User: A tryptophan sits on a loop of an M67 family metallopeptidase from Paenibacillus, near a short, greasy helix. How does this 89-residue minibinder meet that site?

Target sequence: MDMDRPIILPEPVYRGLIRYCSEQSPCEACGLLLGSEAQGALHMERFVPVPNIAERPKHHFIMDPAALIPFLYPSPGEPAPAGIVHSHPRAAAVPSPEDLATPWSDIPSHWIVSLADPRSPVVRAYRYESGGRKYTELTWRLLRGGSGQAGDAESSVQ

Starting binder: MKDKYSLSDKLRIKMFKALRKEIKKEKKREKKKGKKVTKESIREDYEKVVEYIKKLIKNNPNLQEKLENMSEEEFEEFMEEVKKEFINE

Predicted structure:
């Protein structure tokens, strides 16, 4: 039940995620975070953008399943889906009732990128509870690149 | 987007839940009996099923609402029947 291992999001992955979500605004962007466990932490190694095929993509997201299938059926040794990402171009980074009705509730983490202030994006991560009504916010750490001391992450998000 | 033969969001979600269940079954089968399908073939079959269901709905507009309102178990049975029809193509 307790899935509170550390979650690490490398800065290049974070930047790519934000750029993609910004490029898709005012439509909701969506995609996968692929990750693996190492040293007791979950490392988000790659963001894979997925086309949003919802009928009204400014208000909902539905990921294109054809784009997802290669990642849902990985070969041994390939990183697995560890997170689902979508954006809220105008709303806060809080799950809506529709977000919680996802067919993805068994994915370990659900990430929401709010661009309500596009100059100050907000990224939050959640674990959805079975039953589709409840969620728990997850802590994650931004891993900054660079040599020397630049490896400590500065987190501006709870 | 003006695709008037597009599947509704509700139906797309139901189809994707069914697809995920099939992928989990295939992973279990792979562990016991070895790999029988590729990720590419799974994607191709899914795309063919989507197009087939679009044709059914075009020919019977009431079908989409019926499918949307089915139980998960009934919908899985429907999807199995669709696959049987599709094999003949």
């Amino acid at each position: 039940m307790d899935m509170d291992r550390p979650i690490i999001l490398p800065e290049p992955v974070y930047r790519g995620l934000i750029r993609y979500c910004s490029e898709q605004s005012p439509c909701e962007a969506c995609g996968l975070l692929l990750g693996s466990e190492a040293q007791g932490a979950l490392h988000m190694e790659r963001f894979v953008p997925v086309p949003n095929i919802a009928e009204r993509p400014k208000h909902h997201f539905i990921m294109d399943p054809a784009a997802l299938i290669p990642f849902l059926y990985p070969s041994p040794g390939e990183p697995a889906p560890a997170g689902i990402v979508h954006s809220h171009p105008r709303a806060a980074a809080v799950p809506s009732p529709e977000d919680l009705a996802t067919p993805w509730s068994d994915i370990p983490s659900h990430w929401i990128v709010s661009l309500a202030d596009p100059r100050s994006p907000v990224v939050r991560a959640y674990r959805y509870e079975s039953g589709g009504r409840k969620y728990t916010e997850l802590t994650w750490r931004l891993l900054r690149g660079g040599s020397g001391q630049a490896g400590d992450a500065e987190s501006s998000v709870q | 987007m003006k695709d008037k033969y597009s599947l509704s969001d509700k139906l797309r979600i139901k189809m994707f839940k069914a697809l995920r269940k099939e992928i989990k079954k295939e992973k279990k089968r792979e562990k016991k009996k070895g790999k029988k399908v590729t990720k590419e073939s799974i994607r191709e079959d899914y795309e063919k099923v989507v197009e087939y269901i679009k044709k059914l709905i075009k020919n019977n507009p009431n079908l989409q609402e019926k499918l949307e309102n089915m139980s998960e178990e009934e919908f899985e049975e429907f999807m199995e029947e669709v696959k049987k029809e599709f094999i003949n193509e």

Expert: Two binder helices lie against the target's helical Pro65 and Ile69 and the loops bearing Ile62, Tyr73 and that tryptophan, Trp104. The structures are computed, and every verdict on binding comes from a prediction of the interface, not a measurement. Mutations always refer to the binder, and each mutant is compared with the reference, the best design so far.

User: Take R20L, K27R, K36V and V37L. Arg20 lies against target Trp104 and pairs with Asp106, Lys27 and Val37 touch target Tyr73, and Lys36 has no steady partner.

Expert: This mutant is predicted to bind far worse. It has no reliable placement on the target, so there are no new contacts to read. Leucine cannot keep the salt bridge, but any of the four mutations could contribute.

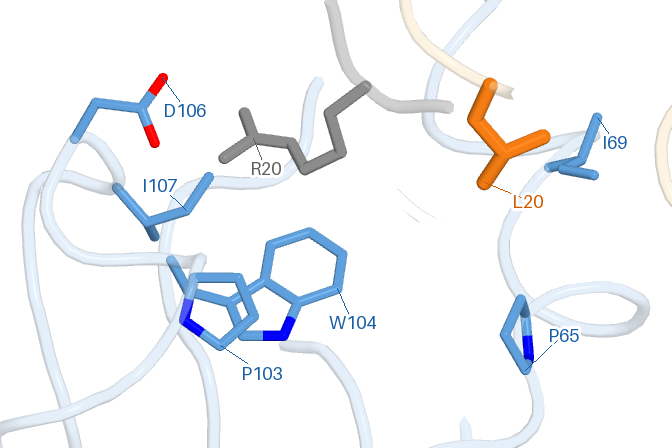
R20L near target Trp104 and Asp106, with the old side chain gray, the new one orange and target residues blue. Throughout, dashed lines are the polar contacts of just the one model drawn; only those that persist from model to model count as bonds in the text.

User: What about L19I, R20A, I23F and R43F? On the target, Leu19 touches Ile69, Arg20 holds Trp104 and Asp106, Ile23 meets Leu72 and Tyr73, and Arg43 covers Ala66 and Ile69.

Expert: A large predicted loss follows, with no dependable pose. Alanine gives up most of Arg20's reach, and two new rings may crowd the target helix.

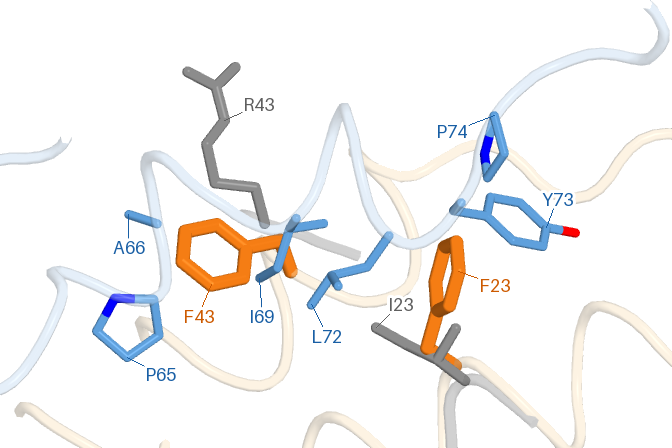
R43F and I23F beside target Ala66, Ile69, Leu72 and Tyr73.

User: And L7I, K35G, V37T and Y46W? Leu7 and Lys35 only graze the target, Val37 touches its Tyr73, and Tyr46 rests on its Pro65 and Ile69.

Expert: Predicted binding is much worse, and the binder's position is uncertain. Tryptophan may be too bulky for Tyr46's place, although the accompanying mutations cloud that reading.

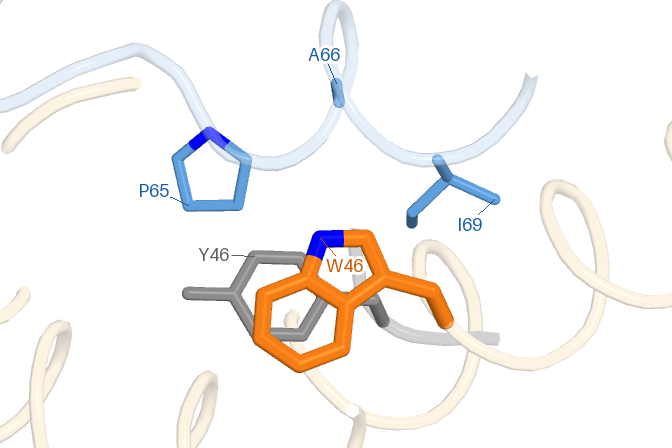
Y46W beside target Pro65, Ala66 and Ile69.

User: Consider D9G, F16N, R20Q and E47R. Asp9 hydrogen-bonds to the backbone of target Glu55, Phe16 contacts target Pro65, Leu68 and Trp104, Arg20 pairs with target Asp106, and Glu47 brushes target Ala66.

Expert: The predicted loss is large, and no convincing complex forms. Glycine removes a hydrogen-bonding side chain while asparagine puts a polar group against a nonpolar patch. Either could be costly.

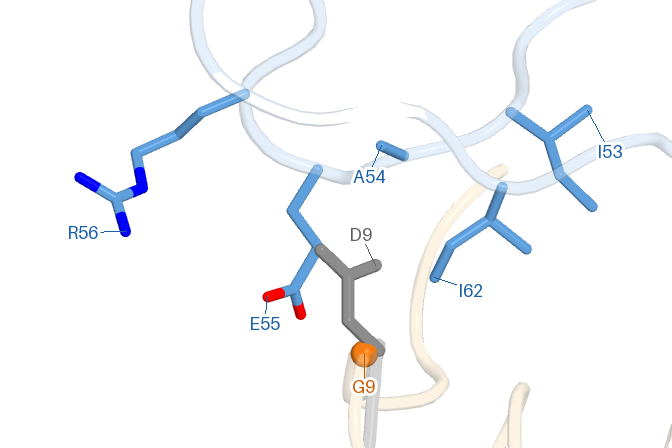
D9G beside target Ala54, Glu55 and Ile62.

User: How about R12K, I23T, E65K and F86V? Arg12 lies on target Ile53 and Ile62, and Ile23 on target Leu72 and Tyr73. The binder's Glu65 and Phe86 make no steady target contact.

Expert: This mutant is predicted to bind far better and becomes the reference. Lys12 hydrogen-bonds to the backbone of target Ile53, and Thr23 keeps Tyr73. The binder's Lys4 and Tyr5 now engage target Asp64, while Phe16 leaves Leu68 and Trp104. The extra polar anchoring may explain the gain, though the two distant mutations could matter too.

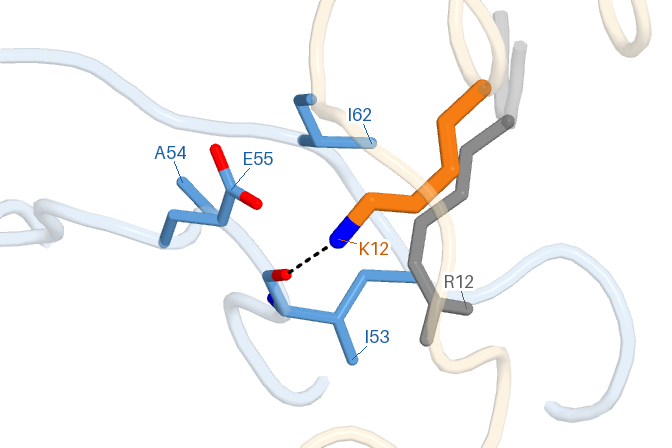
R12K beside target Ile53 and Ile62.

User: Try Y5F, D9N, F16Y and K24Y. Tyr5 hydrogen-bonds to target Asp64, and Asp9 to target Glu55 and His60. Phe16 now touches target Ile53, Ile62, Pro65 and Pro103, and Lys24 pairs with target Asp106.

Expert: These bring a large predicted loss, without a trustworthy pose. The substitutions are mostly conservative, yet they remove Tyr5's hydroxyl and Lys24's charge and add a hydroxyl among nonpolar neighbors, which may add up.

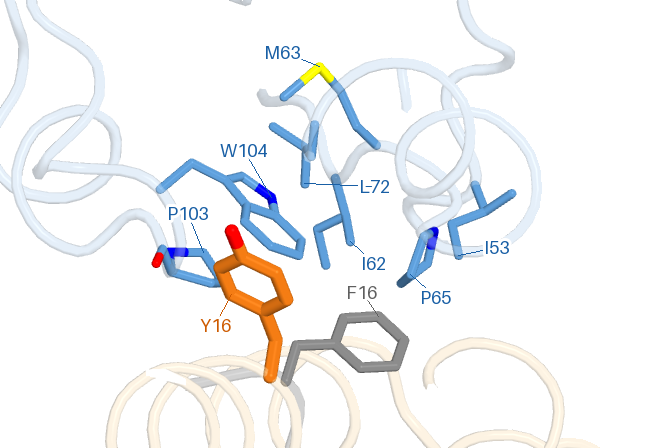
F16Y among target Ile53, Ile62, Pro65 and Pro103.

User: What of K17T, R20L, K39R and V49T? On the target, Lys17 contacts Ala101 and Pro103, Arg20 reaches Tyr73, Trp104 and Asp106, and Lys39 holds Pro70 and Glu78. Val49 has no steady partner.

Expert: The mutant is predicted to bind worse. Thr17 loses the hydrogen bond to target Ala101 and only skims Pro103. Leu20 trades polar contacts for packing on target Leu72, Pro103 and Trp104, and Arg39 adds a hydrogen bond to Tyr73's backbone. Perhaps the lost polar contacts outweigh these additions.

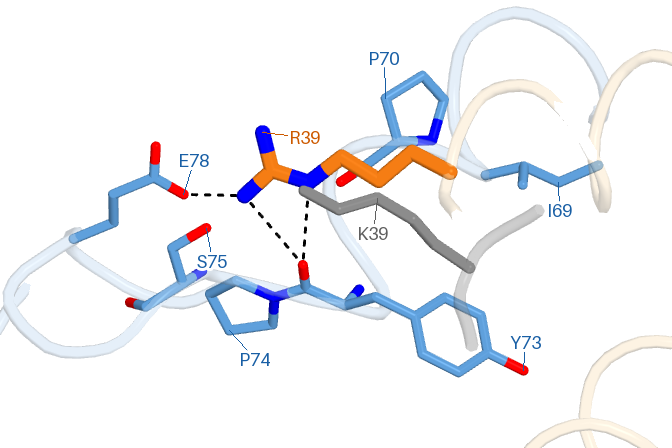
K39R beside target Pro70, Tyr73 and Glu78.

User: Suppose we take K4R, K12R, F16I and R43L. Lys4 pairs with target Asp64, Lys12 bonds to target Ile53, Phe16 spans target Ile53 to Pro103, and Arg43 touches target Ile69.

Expert: The prediction is for much worse binding. Arg4 and Tyr5 both let go of target Asp64, and Ile16 meets Trp104 but leaves Ile53 and Ile62. Arg12 keeps the backbone bond, and Leu43 covers target Ala66 and Ile69. Losing the Asp64 anchor and the ring at position 16 is a plausible cause.

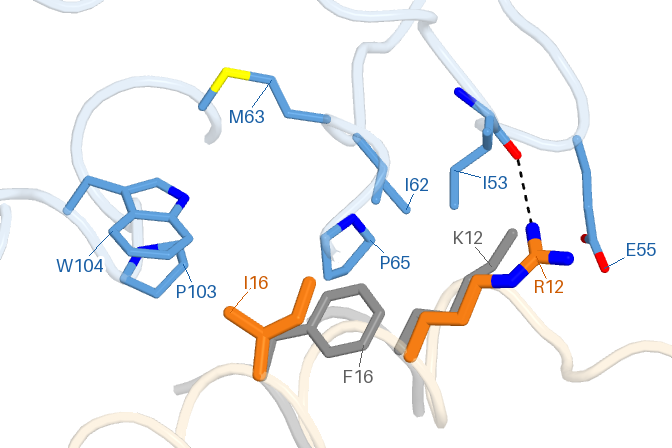
F16I and K12R near target Ile53, Ile62, Pro65 and Trp104.

User: And I13K, L19F, R20L and E51D? Ile13 touches target Ile62, and Arg20 contacts target Tyr73, Trp104 and Asp106. Leu19 and Glu51 have no steady target contact.

Expert: This is a predicted gain, and all four carry forward into the reference. Lys13 keeps target Ile62 and adds a salt bridge to Glu98, a job suited to its long carbon chain and charged tip. Leu20 rests on target Trp104, Phe19 grazes Ile69, and Phe16 shifts onto Leu68 and Ile69. R20L also appears in two losing mutants, so the new salt bridge is the likelier explanation.

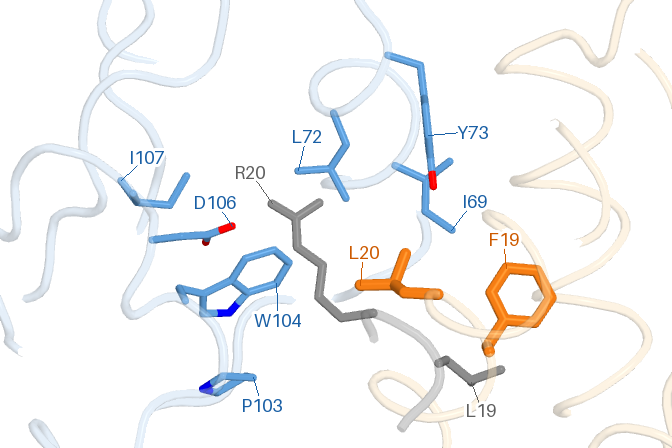
R20L and L19F near target Ile69, Leu72 and Trp104.

User: What happens with K4M, Y5N, F16S and K27R? Lys4 and Tyr5 hold target Asp64, Phe16 sits among target Pro65, Leu68, Ile69 and Trp104, and Lys27 touches target Tyr73.

Expert: Predicted binding becomes far worse. The pose shifts, the Asp64 contacts vanish, and Ser16 retains only target Trp104. Arg27 adds hydrogen bonds at target Tyr73 and Pro74, which apparently cannot make up for the missing ring and anchor.

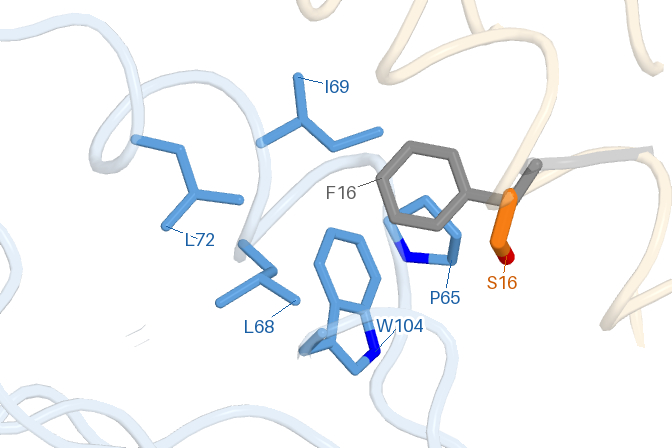
F16S among target Pro65, Leu68, Ile69 and Trp104.

User: How do K12L, K39N and R43L fare? On the target, Lys12 contacts Ile53 and Ile62, Lys39 touches Pro70 and Tyr73 and pairs with Glu78, and Arg43 covers Ala66 and Ile69.

Expert: They are predicted to bind better together, and the mutant becomes the reference. Asn39 gives up the salt bridge but tucks against target Ile69 and hydrogen-bonds to the backbone of Pro70 and Tyr73. Leu43 covers the same nonpolar pair without a charge, while Leu12 hardly reaches Ile53. Binder Lys24 regains its salt bridge to target Asp106, and Lys4 loses its own to Asp64. A closer fit along the target helix may be responsible.

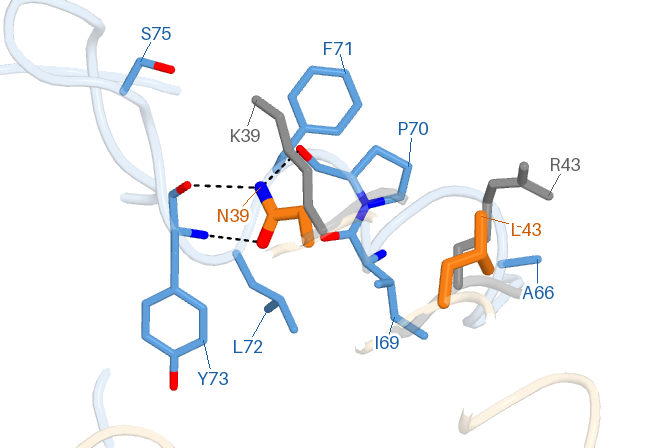
K39N and R43L beside target Ala66, Ile69, Pro70 and Tyr73.

User: Take K14M, N39K and Y52L. Asn39 makes those backbone hydrogen bonds, while Lys14 and Tyr52 have no steady target contact.

Expert: The result is a large predicted loss. The binder shifts, with Met14 landing on target Trp104, Asp106 and Ile107 and Lys39 losing touch with the target. Lysine serves at position 39 in earlier references, so the new greasy side chain at 14 may help draw the binder out of place.

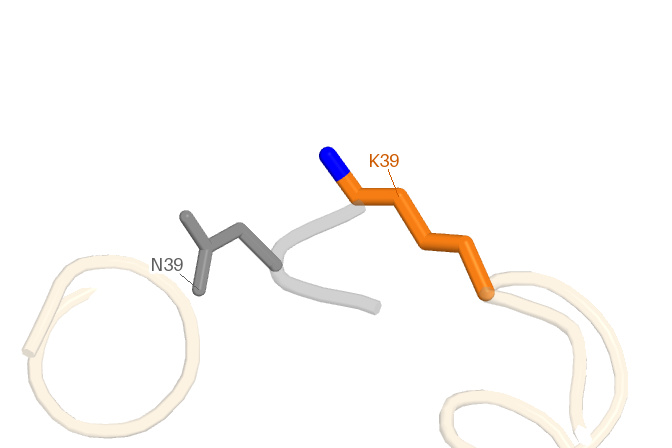
N39K with the reference laid onto the mutant's pose, and no target residue near enough to draw.

User: What about D9R, F16A, N39V and Y46F? Asp9 and Asn39 bond to the target's backbone, and Phe16 and Tyr46 both touch its Pro65 and Ile69.

Expert: The mutant is predicted to bind much worse and finds no credible pose. Arginine might seem a better neighbor for acidic target Glu55, but any benefit is hidden, since alanine strips away a central ring and valine's side chain cannot hydrogen-bond.

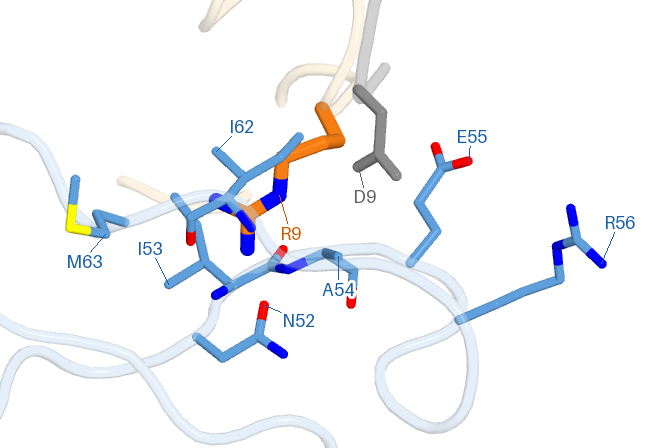
D9R beside target Ala54, Glu55 and Arg56.

User: And K24Y, N39Q and Y46I? Lys24 pairs with target Asp106, Asn39 holds target Pro70 and Tyr73, and Tyr46 lies on target Pro65 and Ile69.

Expert: Here the predicted loss is large. The binder takes a different pose in which none of the three new residues steadily meets the target. Changing three separate footholds at once probably undoes the original arrangement.

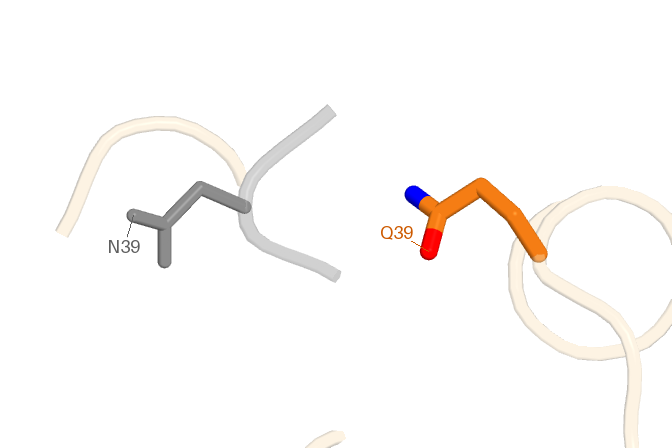
N39Q with the reference laid onto the mutant's pose, and no target residue within drawing range.

User: Consider D9F, F16L, K24E and L43F. On the target, Asp9 bonds to Glu55, Phe16 fills the patch by Leu68 and Trp104, Lys24 pairs with Asp106, and Leu43 covers Ala66 and Ile69.

Expert: Far worse binding is predicted, with no reliable placement. Glu24 would face a like charge at target Asp106, and Phe9 cannot make the aspartate's hydrogen bond, so there are several plausible causes.

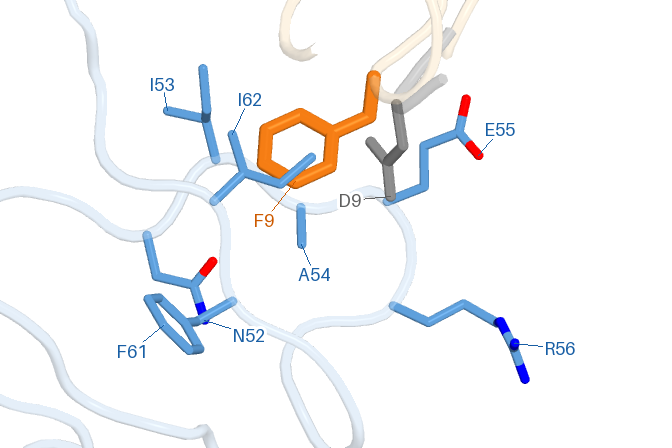
D9F beside target Ala54, Glu55 and Ile62.

User: Try L20F, K27H and N39E. Leu20 touches target Leu72 and Trp104, Lys27 rests on target Tyr73, and Asn39 bonds to the target backbone nearby.

Expert: A large predicted loss results. The binder sits differently, with no steady target contact at any mutated position. Glutamate cannot donate hydrogen bonds to backbone carbonyls and may be repelled by target Glu78, though the two new rings could also interfere.

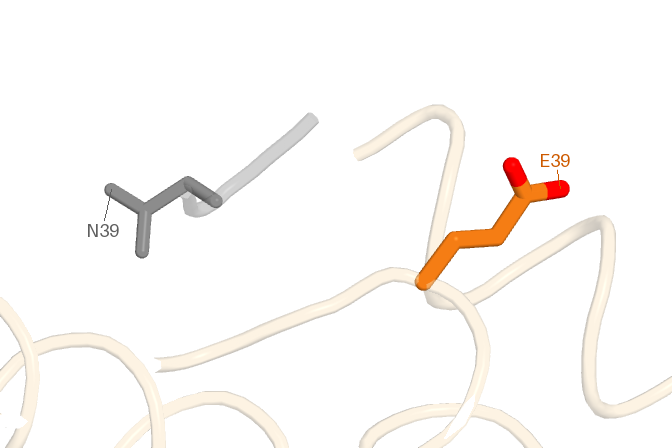
N39E with the reference laid onto the mutant's pose, and no target residue close enough to show.

User: What of S8H, F19T and L20V? Ser8 brushes target Glu55, Phe19 brushes target Ile69, and Leu20 lies on target Leu72 and Trp104.

Expert: This mutant is predicted to bind worse. His8 still only grazes target Glu55, Thr19 loses Ile69, and Val20 leaves Trp104 and scarcely reaches Leu72. The shorter side chains probably leave this nonpolar surface less covered.

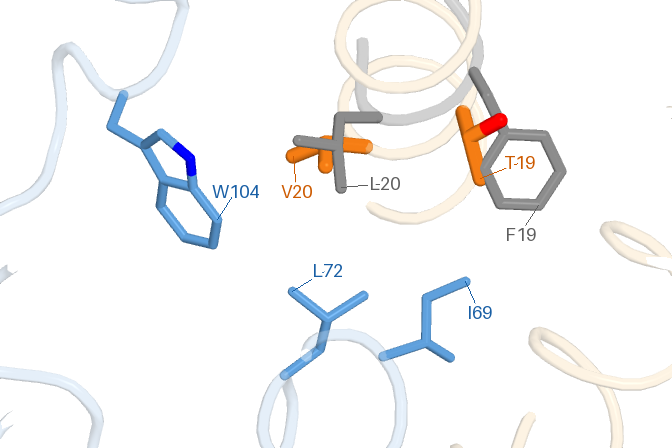
L20V and F19T near target Ile69, Leu72 and Trp104.

User: Which design comes out best overall?

Expert: It is the reference carrying R12L, I13K, L19F, R20L, I23T, K39N, R43L, E51D, E65K and F86V. It is predicted to bind far better than the start, and its modelled interface is confident.

Final binder: MKDKYSLSDKLLKKMFKAFLKETKKEKKREKKKGKKVTNESILEDYEKVVDYIKKLIKNNPNLQKKLENMSEEEFEEFMEEVKKEVINE

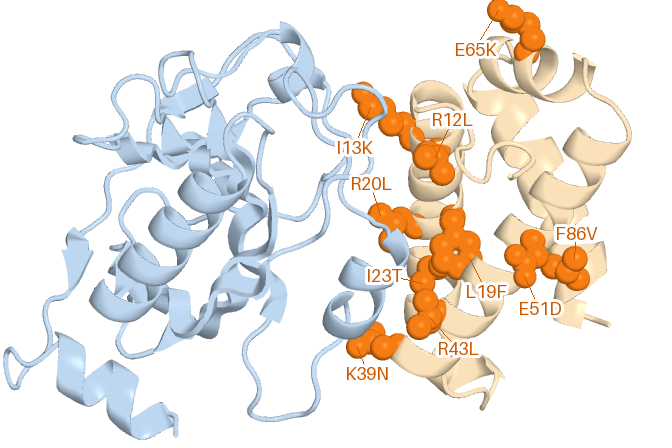
The final complex, with the target pale blue, the binder pale orange and side chains that differ from the start as orange spheres.

User: So what does this target want from a binder?

Expert: The predictions favor a nonpolar center with polar anchors around it, though no mutation is tested alone. Binder Phe16 covers target Pro65, Leu68, Ile69 and Trp104, and Leu20 spans Leu72 and Trp104. The binder's Ile42, Leu43 and Tyr46 close around target Ile69, while the long chains of its Lys17 and Lys27 rest on target Pro103 and Tyr73.

At the edges, the predictions favor short hydrogen-bonding side chains, Asp9 and Asn39, against the target's backbone, and lysines at 13 and 24 facing target Glu98 and Asp106. They argue against replacing Asp9, Phe16 or Tyr46, since every mutant that does so shows a large predicted loss. Acids at 24 or 39, rings at 43 and small side chains at 20 likewise appear only in mutants predicted to bind worse.